# Side-chain variation in a nanobody against an ArsR-family regulator

The target was an ArsR-family transcriptional regulator from Actinomycetota, possibly a single domain of the protein. Its site was largely helical, combining aromatic and aliphatic side chains with several basic residues and a C-terminal loop.

Target sequence: MSKEGFKALADPTRRRMLELLRDGSMTAGEIAAHFDMTKPSISHHLGKLKAAGLIEDERRGQQIIYTLNMTVMQSLMRWFYSFSDATDSEGSHDPRS

Starting nanobody (VHH) sequence: EVQLVESGGRLVRTGGSLRLSCAASGFVDSIAFIGWFRQAPGKEREVVAAILLTLDLTWHADFVKGRFTISRDNAKNTVYLQMNSLKPEDTAVYYCVALAVLSEDMDEFLSYWGQGTQVTVSS

Predicted structure:
Amino acid sequence: MSKEGFKALADPTRRRMLELLRDGSMTAGEIAAHFDMTKPSISHHLGKLKAAGLIEDERRGQQIIYTLNMTVMQSLMRWFYSFSDATDSEGSHDPRS
Amino acid sequence: EVQLVESGGRLVRTGGSLRLSCAASGFVDSIAFIGWFRQAPGKEREVVAAILLTLDLTWHADFVKGRFTISRDNAKNTVYLQMNSLKPEDTAVYYCVALAVLSEDMDEFLSYWGQGTQVTVSS
Repeated sequence: MSKEGFKALADPTRRRMLELLRDGSMTAGEIAAHFDMTKPSISHHLGKLKAAGLIEDERRGQQIIYTLNMTVMQSLMRWFYSFSDATDSEGSHDPRS
Repeated sequence: EVQLVESGGRLVRTGGSLRLSCAASGFVDSIAFIGWFRQAPGKEREVVAAILLTLDLTWHADFVKGRFTISRDNAKNTVYLQMNSLKPEDTAVYYCVALAVLSEDMDEFLSYWGQGTQVTVSS
């Protein structure tokens, strides 16, 4: 669950999309206006955020409205908190492990 | 490479206040989360507070709720832990930890730890 949400944050474009949604819901067109990329590329990124559960969509007429899923965003903090139990990973740069 | 430097730990009396600082340098654009862990002698490490940098979304452990506040100065790449109403139970080494997200295709993430700063609360 939280690992997929964390991985979705790897891309700077997707992080920027989340920042835009911080202040309220937006249509795909409204989001796209902040980026210099094609509509399929915008849809791809929004699709990844939705698949990770970080955003939700709602159809209103011919438009899709996107909103942050704050419950899932808060759950990413729980994944961070469980990190101390996994600090024995060889991929960690923890100098004390 | 990310480097974290903590500062501000010292001896204070019960009821006192202290502010810890964590300065991040190096390749900081990859950092998604910064948090504070602590470890008292003979105890396991525990998360004190964390911030998701993208949204300034903060979390505080229940045992510090209302007493400690995590915050940041984005211009200086610095995260703070304001510690009020300190108790002897807060005595520990406090570590700043950054979690970096480098690639969505990796099953691993990178963690960077500071060297720790000692906080001692006397009765």

All structures and binding effects described here were computed, and none was measured. Residues are numbered sequentially along each chain, without an antibody numbering scheme. Each trial made one swap in the incumbent, the best nanobody up to that point, and was compared with it.

## 1. A100Y

The first swap put tyrosine in place of A100, a CDR3 residue that only grazed target F6. The variant ranked about level with the starting design and was set aside. The tyrosine found no stable partner on the target, so its larger surface apparently added nothing to the interface.

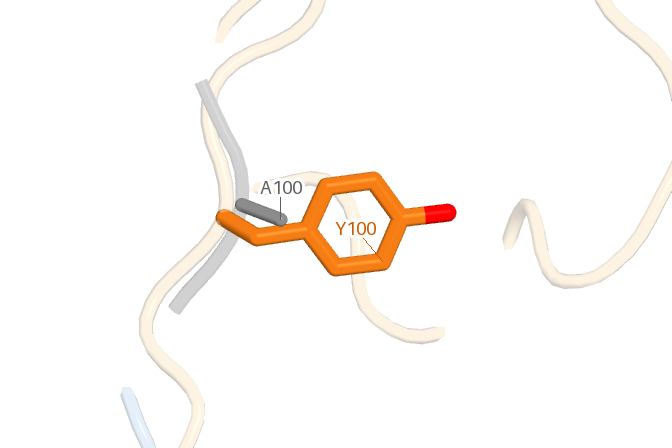
A100Y is shown with the old side chain in gray and the new in orange; target residues, blue in the close-ups, are too distant to appear here. In every panel, a dashed line is a polar contact in that particular model; the text counts only contacts that most of the models share.

## 2. S111N

S111 in CDR3, which lay against target F83 and hydrogen-bonded to target S92, became asparagine. Predicted affinity was essentially unchanged, and serine stayed. Asparagine kept the F83 contact but lost the hydrogen bond, while binder T54 parted from target E19. Neither lost interaction seemed to count for much.

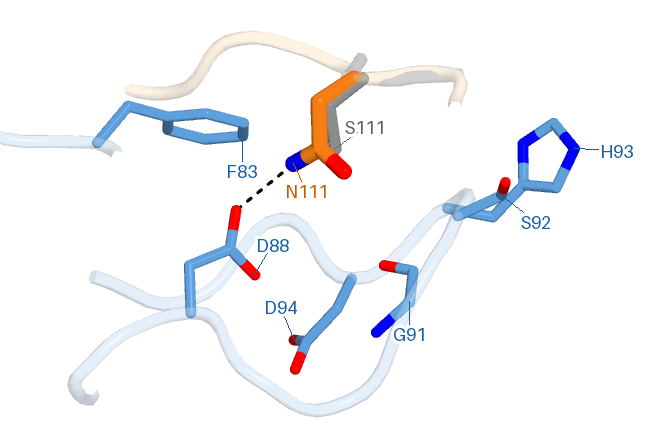
S111N is shown with target F83, D88, G91, S92, H93 and D94.

## 3. F109A

The ring of CDR3 residue F109 rested on target F6 and W79. Cutting it back to alanine left the ranking much as it was, and the incumbent stood. Alanine reached only W79. Binder L99 and T54 lost contact with target F6 and E19, respectively, while binder L55 gained target L68. Despite its aromatic neighbours, the ring appeared dispensable.

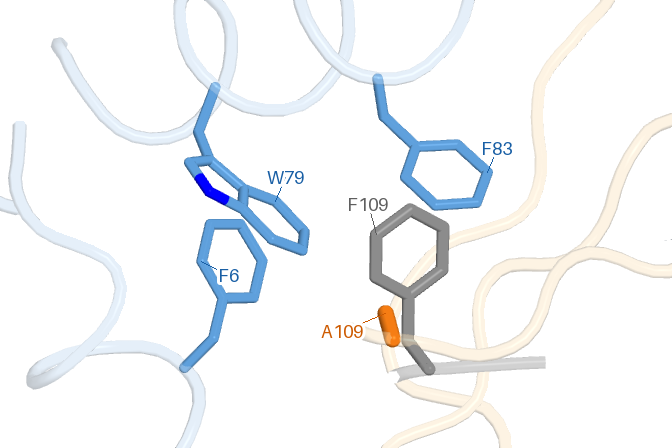
F109A is shown with target F6, W79 and F83.

## 4. F109L

Leucine was next tried in place of the same phenylalanine, beside target F6 and W79. This variant also ranked alongside the incumbent and was not kept. In a shifted pose, leucine touched both residues and target F83; binder L55 again gained target L68, and binder T54 lost target E19. Wider hydrophobic contact was evidently insufficient by itself.

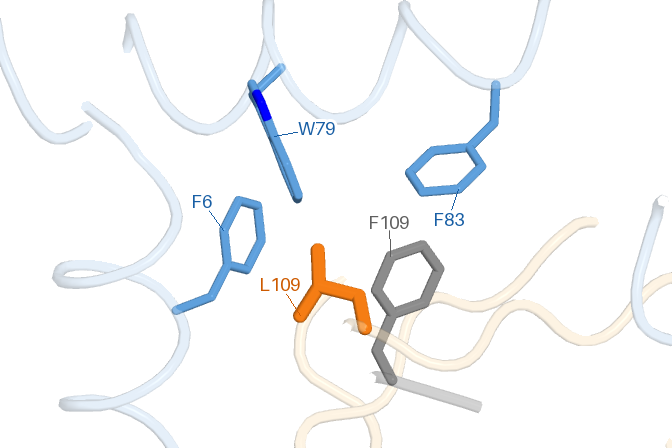
F109L is shown beside target F6, W79 and F83.

## 5. D107W

D107 in CDR3 formed a salt bridge with target K7 and a backbone hydrogen bond to target K3. Its replacement by tryptophan was expected to reduce affinity, so aspartate was retained. The variant could not be placed reliably on the target, leaving its contacts uncertain. Exchanging a small acid for a bulky ring beside these lysines is a plausible but tentative explanation.

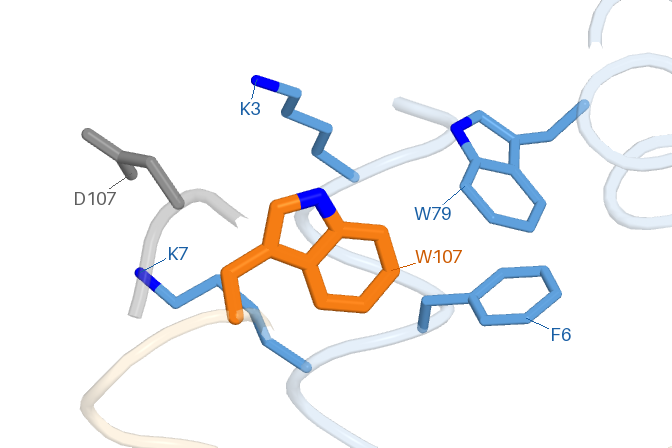
D107W is shown with target K3, F6, K7 and W79.

## 6. Y112Q

Glutamine replaced Y112, a CDR3 residue then without a persistent target contact. The ranking scarcely moved, and tyrosine remained. Glutamine likewise made no lasting contact, and binder T54 lost target E19. The result suggested that the interface depended little on this ring.

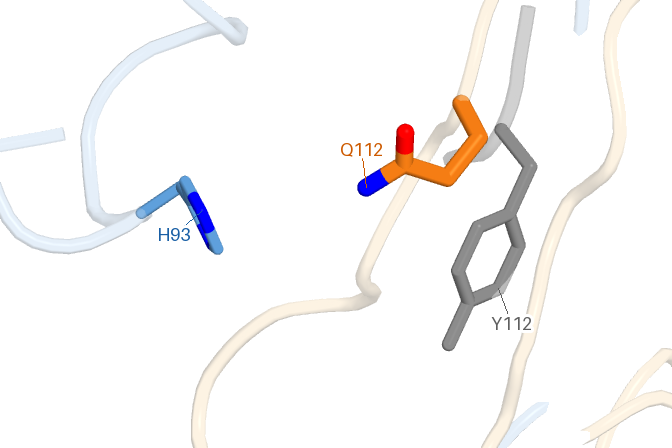
Y112Q is shown near target H93.

## 7. I34M

I34 in CDR1 also lacked a regular partner on the target. With methionine there, the design ranked about the same and was not carried forward. The more flexible chain just brushed target F80, while binder D107 lost its backbone hydrogen bond to target K3. So marginal a contact probably buried little additional surface.

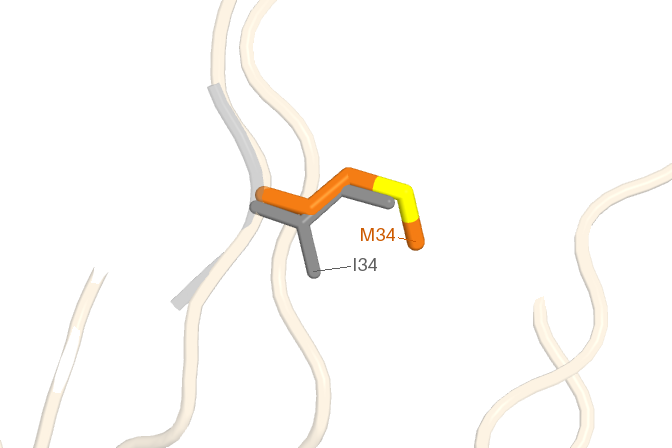
I34M is shown with no target residue near enough to draw.

## 8. F109Y

This swap added a hydroxyl to the binder ring lying against target F6 and W79. No appreciable change in affinity was predicted, and the incumbent held. Tyrosine preserved those contacts and reached target F83, as did framework residue F37 of the binder. As with leucine, touching more of the aromatic patch seemed to bring little benefit.

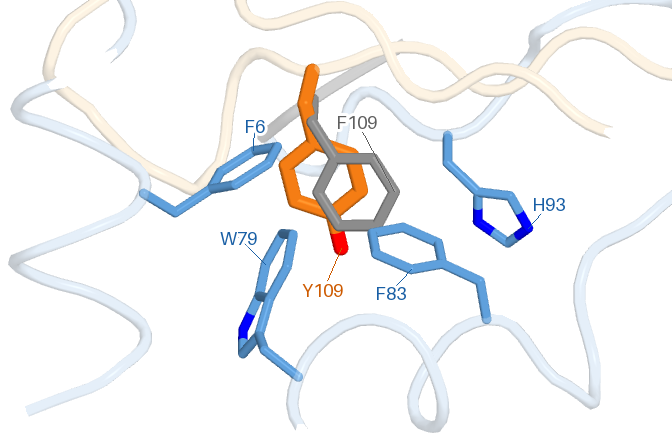
F109Y is shown with target F6, W79, F83 and H93.

## 9. F109P

Binder F109, still seated on target F6 and W79, was changed to proline. The variant ranked better and became the incumbent. Proline contacted target F6, W79 and F83, and binder L55 gained target L68. Those contacts alone did not explain the result, because the leucine variant had made them too. Proline restricts backbone rotation, however, and may have held CDR3 in a suitable shape in a way that alanine, leucine and the aromatic residues could not.

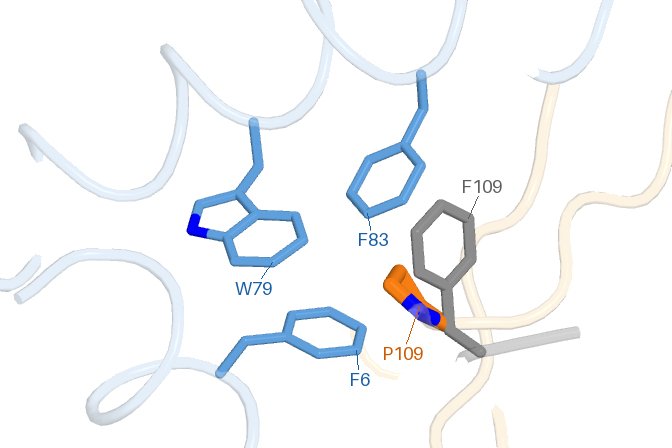
F109P is shown against target F6, W79 and F83.

## 10. E104H

Histidine replaced E104 in CDR3, which formed salt bridges with target R14 and K48 while lying near the similarly charged target D11. The swap was expected to reduce affinity and was rejected. Histidine only skimmed target A10; meanwhile, target F83 lost contact with binder P109 and gained binder W113. The salt bridges were probably worth more than any relief from repulsion by D11.

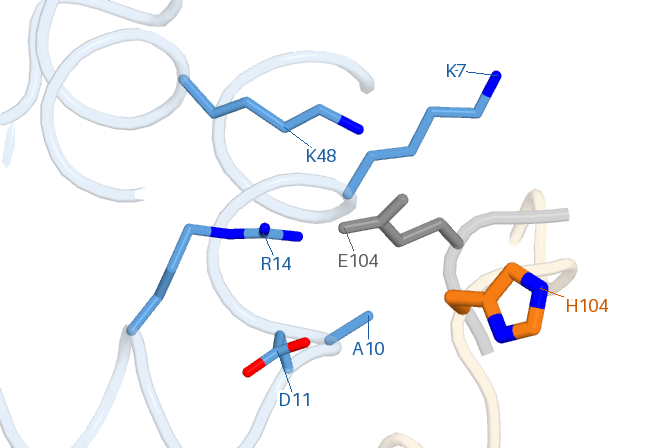
E104H is shown with target K7, A10, D11, R14 and K48.

## 11. L55I

In CDR2, L55 sat among target L18, R22, L68 and M73. Exchanging it for its isomer, isoleucine, was expected to enhance affinity, and the swap joined F109P in the incumbent. Isoleucine kept all those neighbours and added target M70. Moving the branch closer to the backbone likely gave a better fit to this mostly hydrophobic surface without adding volume.

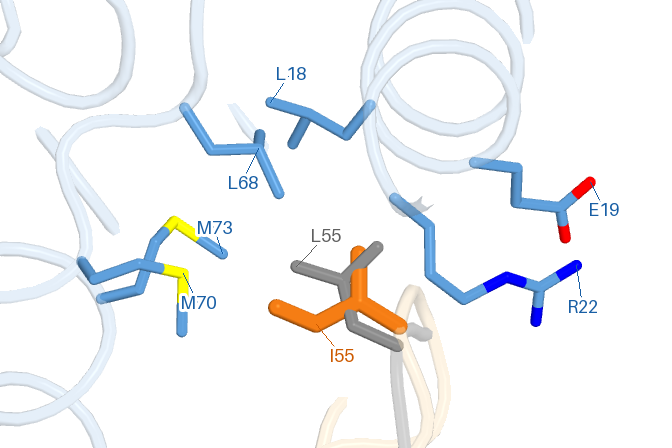
L55I is shown among target L18, E19, R22, L68, M70 and M73.

## 12. T54V

The adjacent CDR2 residue, T54, lay against target R15 and L18 and was changed to valine. This design ranked better and took over as incumbent. Valine had the same partners, although binder D107 lost its salt bridge to target K7. Replacing a hydroxyl with a methyl group preserves the side chain's shape, and may have made it less costly to bury against leucine and the aliphatic part of arginine.

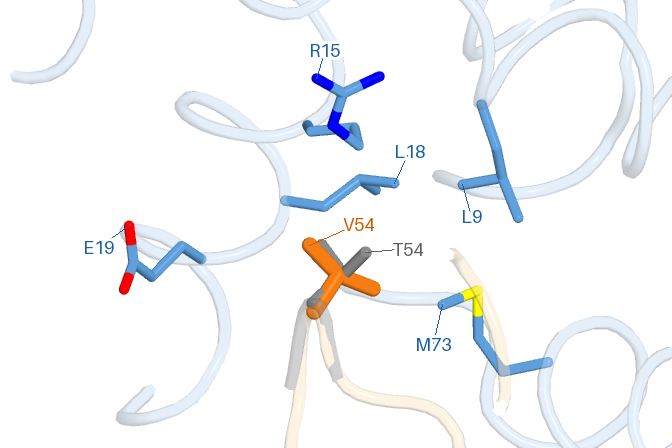
T54V is shown with target L9, R15, L18, E19 and M73.

## 13. I34M

Methionine was tried again at binder position 34, where isoleucine now lightly touched target F80. Once more the ranking was about even, and isoleucine stayed. Methionine made a similarly faint contact, and the salt bridge between binder D107 and target K7 returned. Together with the preceding trial, this suggested that the bridge alone was not decisive.

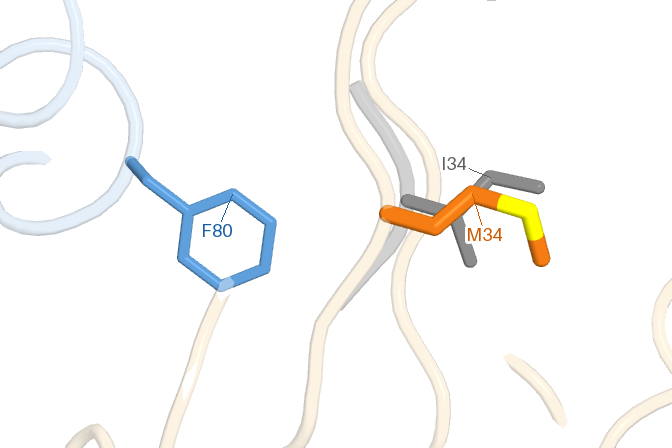
I34M is shown near target F80.

## 14. I34H

The same CDR1 isoleucine, at the fringe of target F80, was then replaced by histidine. Expected affinity remained similar, so the incumbent was unchanged. Histidine also just grazed F80, while binder W59 lost target M77. Tolerance of both methionine and a polar ring fitted a position peripheral to the interface.

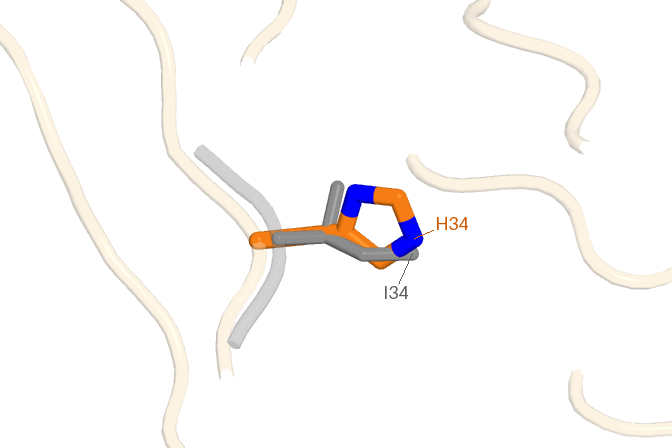
I34H is shown with no target residue within drawing distance.

## 15. F33P

Proline replaced F33 in CDR1, whose ring by then rested on target L76, M77 and F80. The variant ranked on a par with the incumbent and was not adopted. Proline touched target F6 and F80, and binder E108 gained target W79. The new contacts may have offset the loss of the ring.

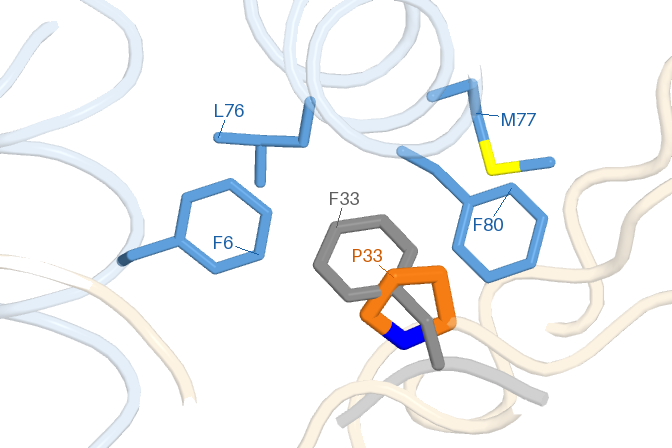
F33P is shown with target F6, L76, M77 and F80.

## 16. W59P

W59 in CDR2 lay against target M77 and Y81. With proline in its place the design ranked worse, and tryptophan was kept. Proline touched the same residues, so the identity of the partners did not account for the decline. It may have covered them less fully than the broad indole, or distorted the local backbone.

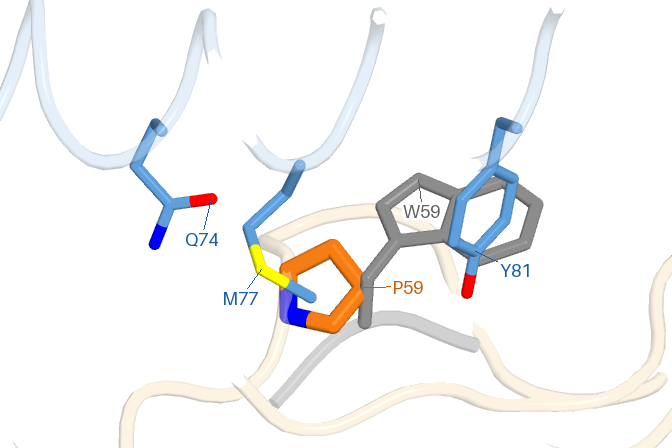
W59P is shown with target Q74, M77 and Y81.

## 17. D29E

D29 in CDR1, which made a backbone hydrogen bond to target R15, was lengthened to glutamate. The ranking stayed about where it was, and aspartate remained. Glutamate lost the hydrogen bond and made only glancing contact with R15. Either the bond contributed little, or the conserved negative charge sufficed near the arginine.

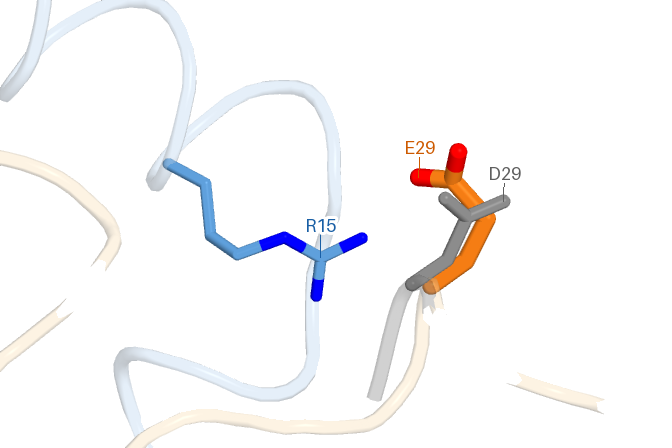
D29E is shown beside target R15.

## 18. S111G

By this stage, S111 in CDR3 made only light contact with target S92 and H93. Its replacement by glycine was expected to enhance affinity, and the variant became the incumbent. Glycine brushed the same residues and target F83, contacts too slight to explain the gain. Since asparagine had made no difference in an earlier background, the benefit may have come from glycine's backbone freedom or from the space left beside the target's loop.

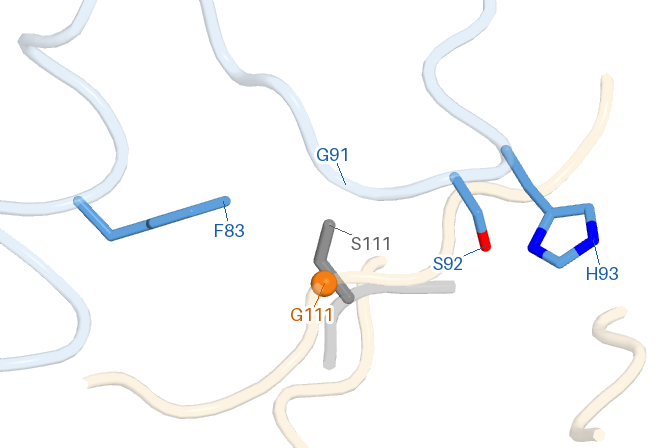
S111G is shown with target F83, G91, S92 and H93.

## 19. E104W

Tryptophan replaced binder E104, still paired with target R14 and K48. The design ranked far worse and was discarded. Both salt bridges disappeared, and the indole merely skirted target K7. As with histidine, loss of charge complementarity was the likely cause, perhaps compounded here by the difficulty of accommodating a larger ring.

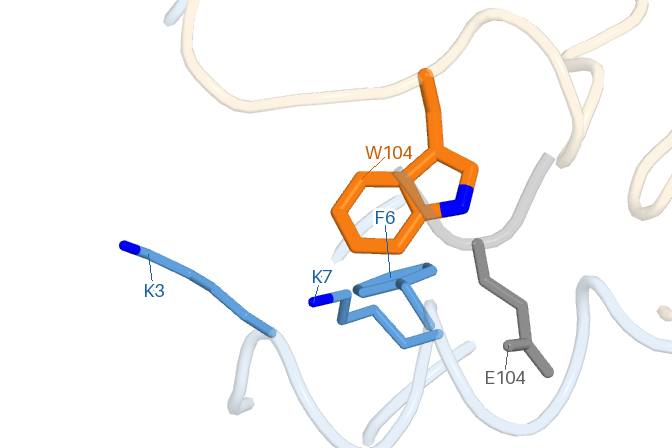
E104W is shown with target K3, F6 and K7, with the old binder superposed on the new pose.

## The resulting design

The best design overall was T54V/L55I/F109P/S111G. It ranked far better than the starting nanobody, and its interface was predicted with confidence.

Final sequence: EVQLVESGGRLVRTGGSLRLSCAASGFVDSIAFIGWFRQAPGKEREVVAAILLVIDLTWHADFVKGRFTISRDNAKNTVYLQMNSLKPEDTAVYYCVALAVLSEDMDEPLGYWGQGTQVTVSS

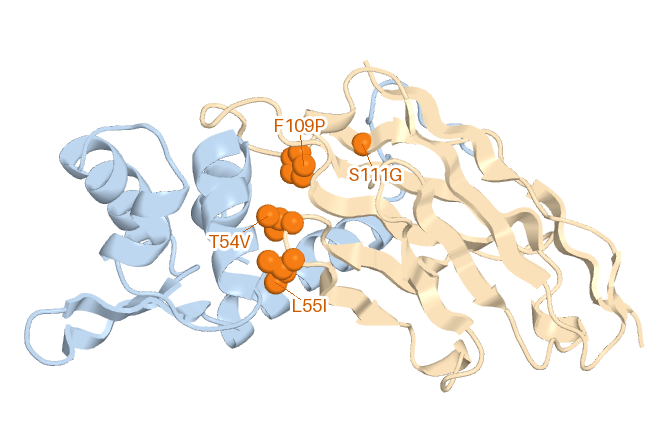
The whole final complex is shown with the target in pale blue, the binder in pale orange and the side chains that differ from the start as orange spheres.

## What the target wants from a binder

The modelled interface rested on a broad hydrophobic surface. Binder F33, F37, V47, A50, V97 and L99 gathered around target F80, while binder L52 and L57 met target M77 and binder W59 covered target Y81. Most of these positions were never varied, so their roles were inferred from structure alone. Of those tested, position 33 tolerated proline, whereas position 59 favored tryptophan over it.

In CDR2, the predictions favored nonpolar, β-branched side chains: valine at 54 against target R15 and L18, and isoleucine at 55 among target L18, L68, M70 and M73. In CDR3, they favored proline at 109 beside target F6 and W79, and glycine at 111, possibly because loop conformation mattered more there than side-chain bulk.

The target's basic residues were matched by acids. The clearest preference was for glutamate at binder position 104, facing target R14 and K48. Aspartate at binder position 107, again paired with target K7 in the final model, was favored over tryptophan for less certain reasons, and the untested binder D56 paired with target R22. The predictions argued against placing rings at 104, tryptophan at 107 or proline at 59, and offered no advantage for the swaps tried at binder positions 29, 34, 100 and 112.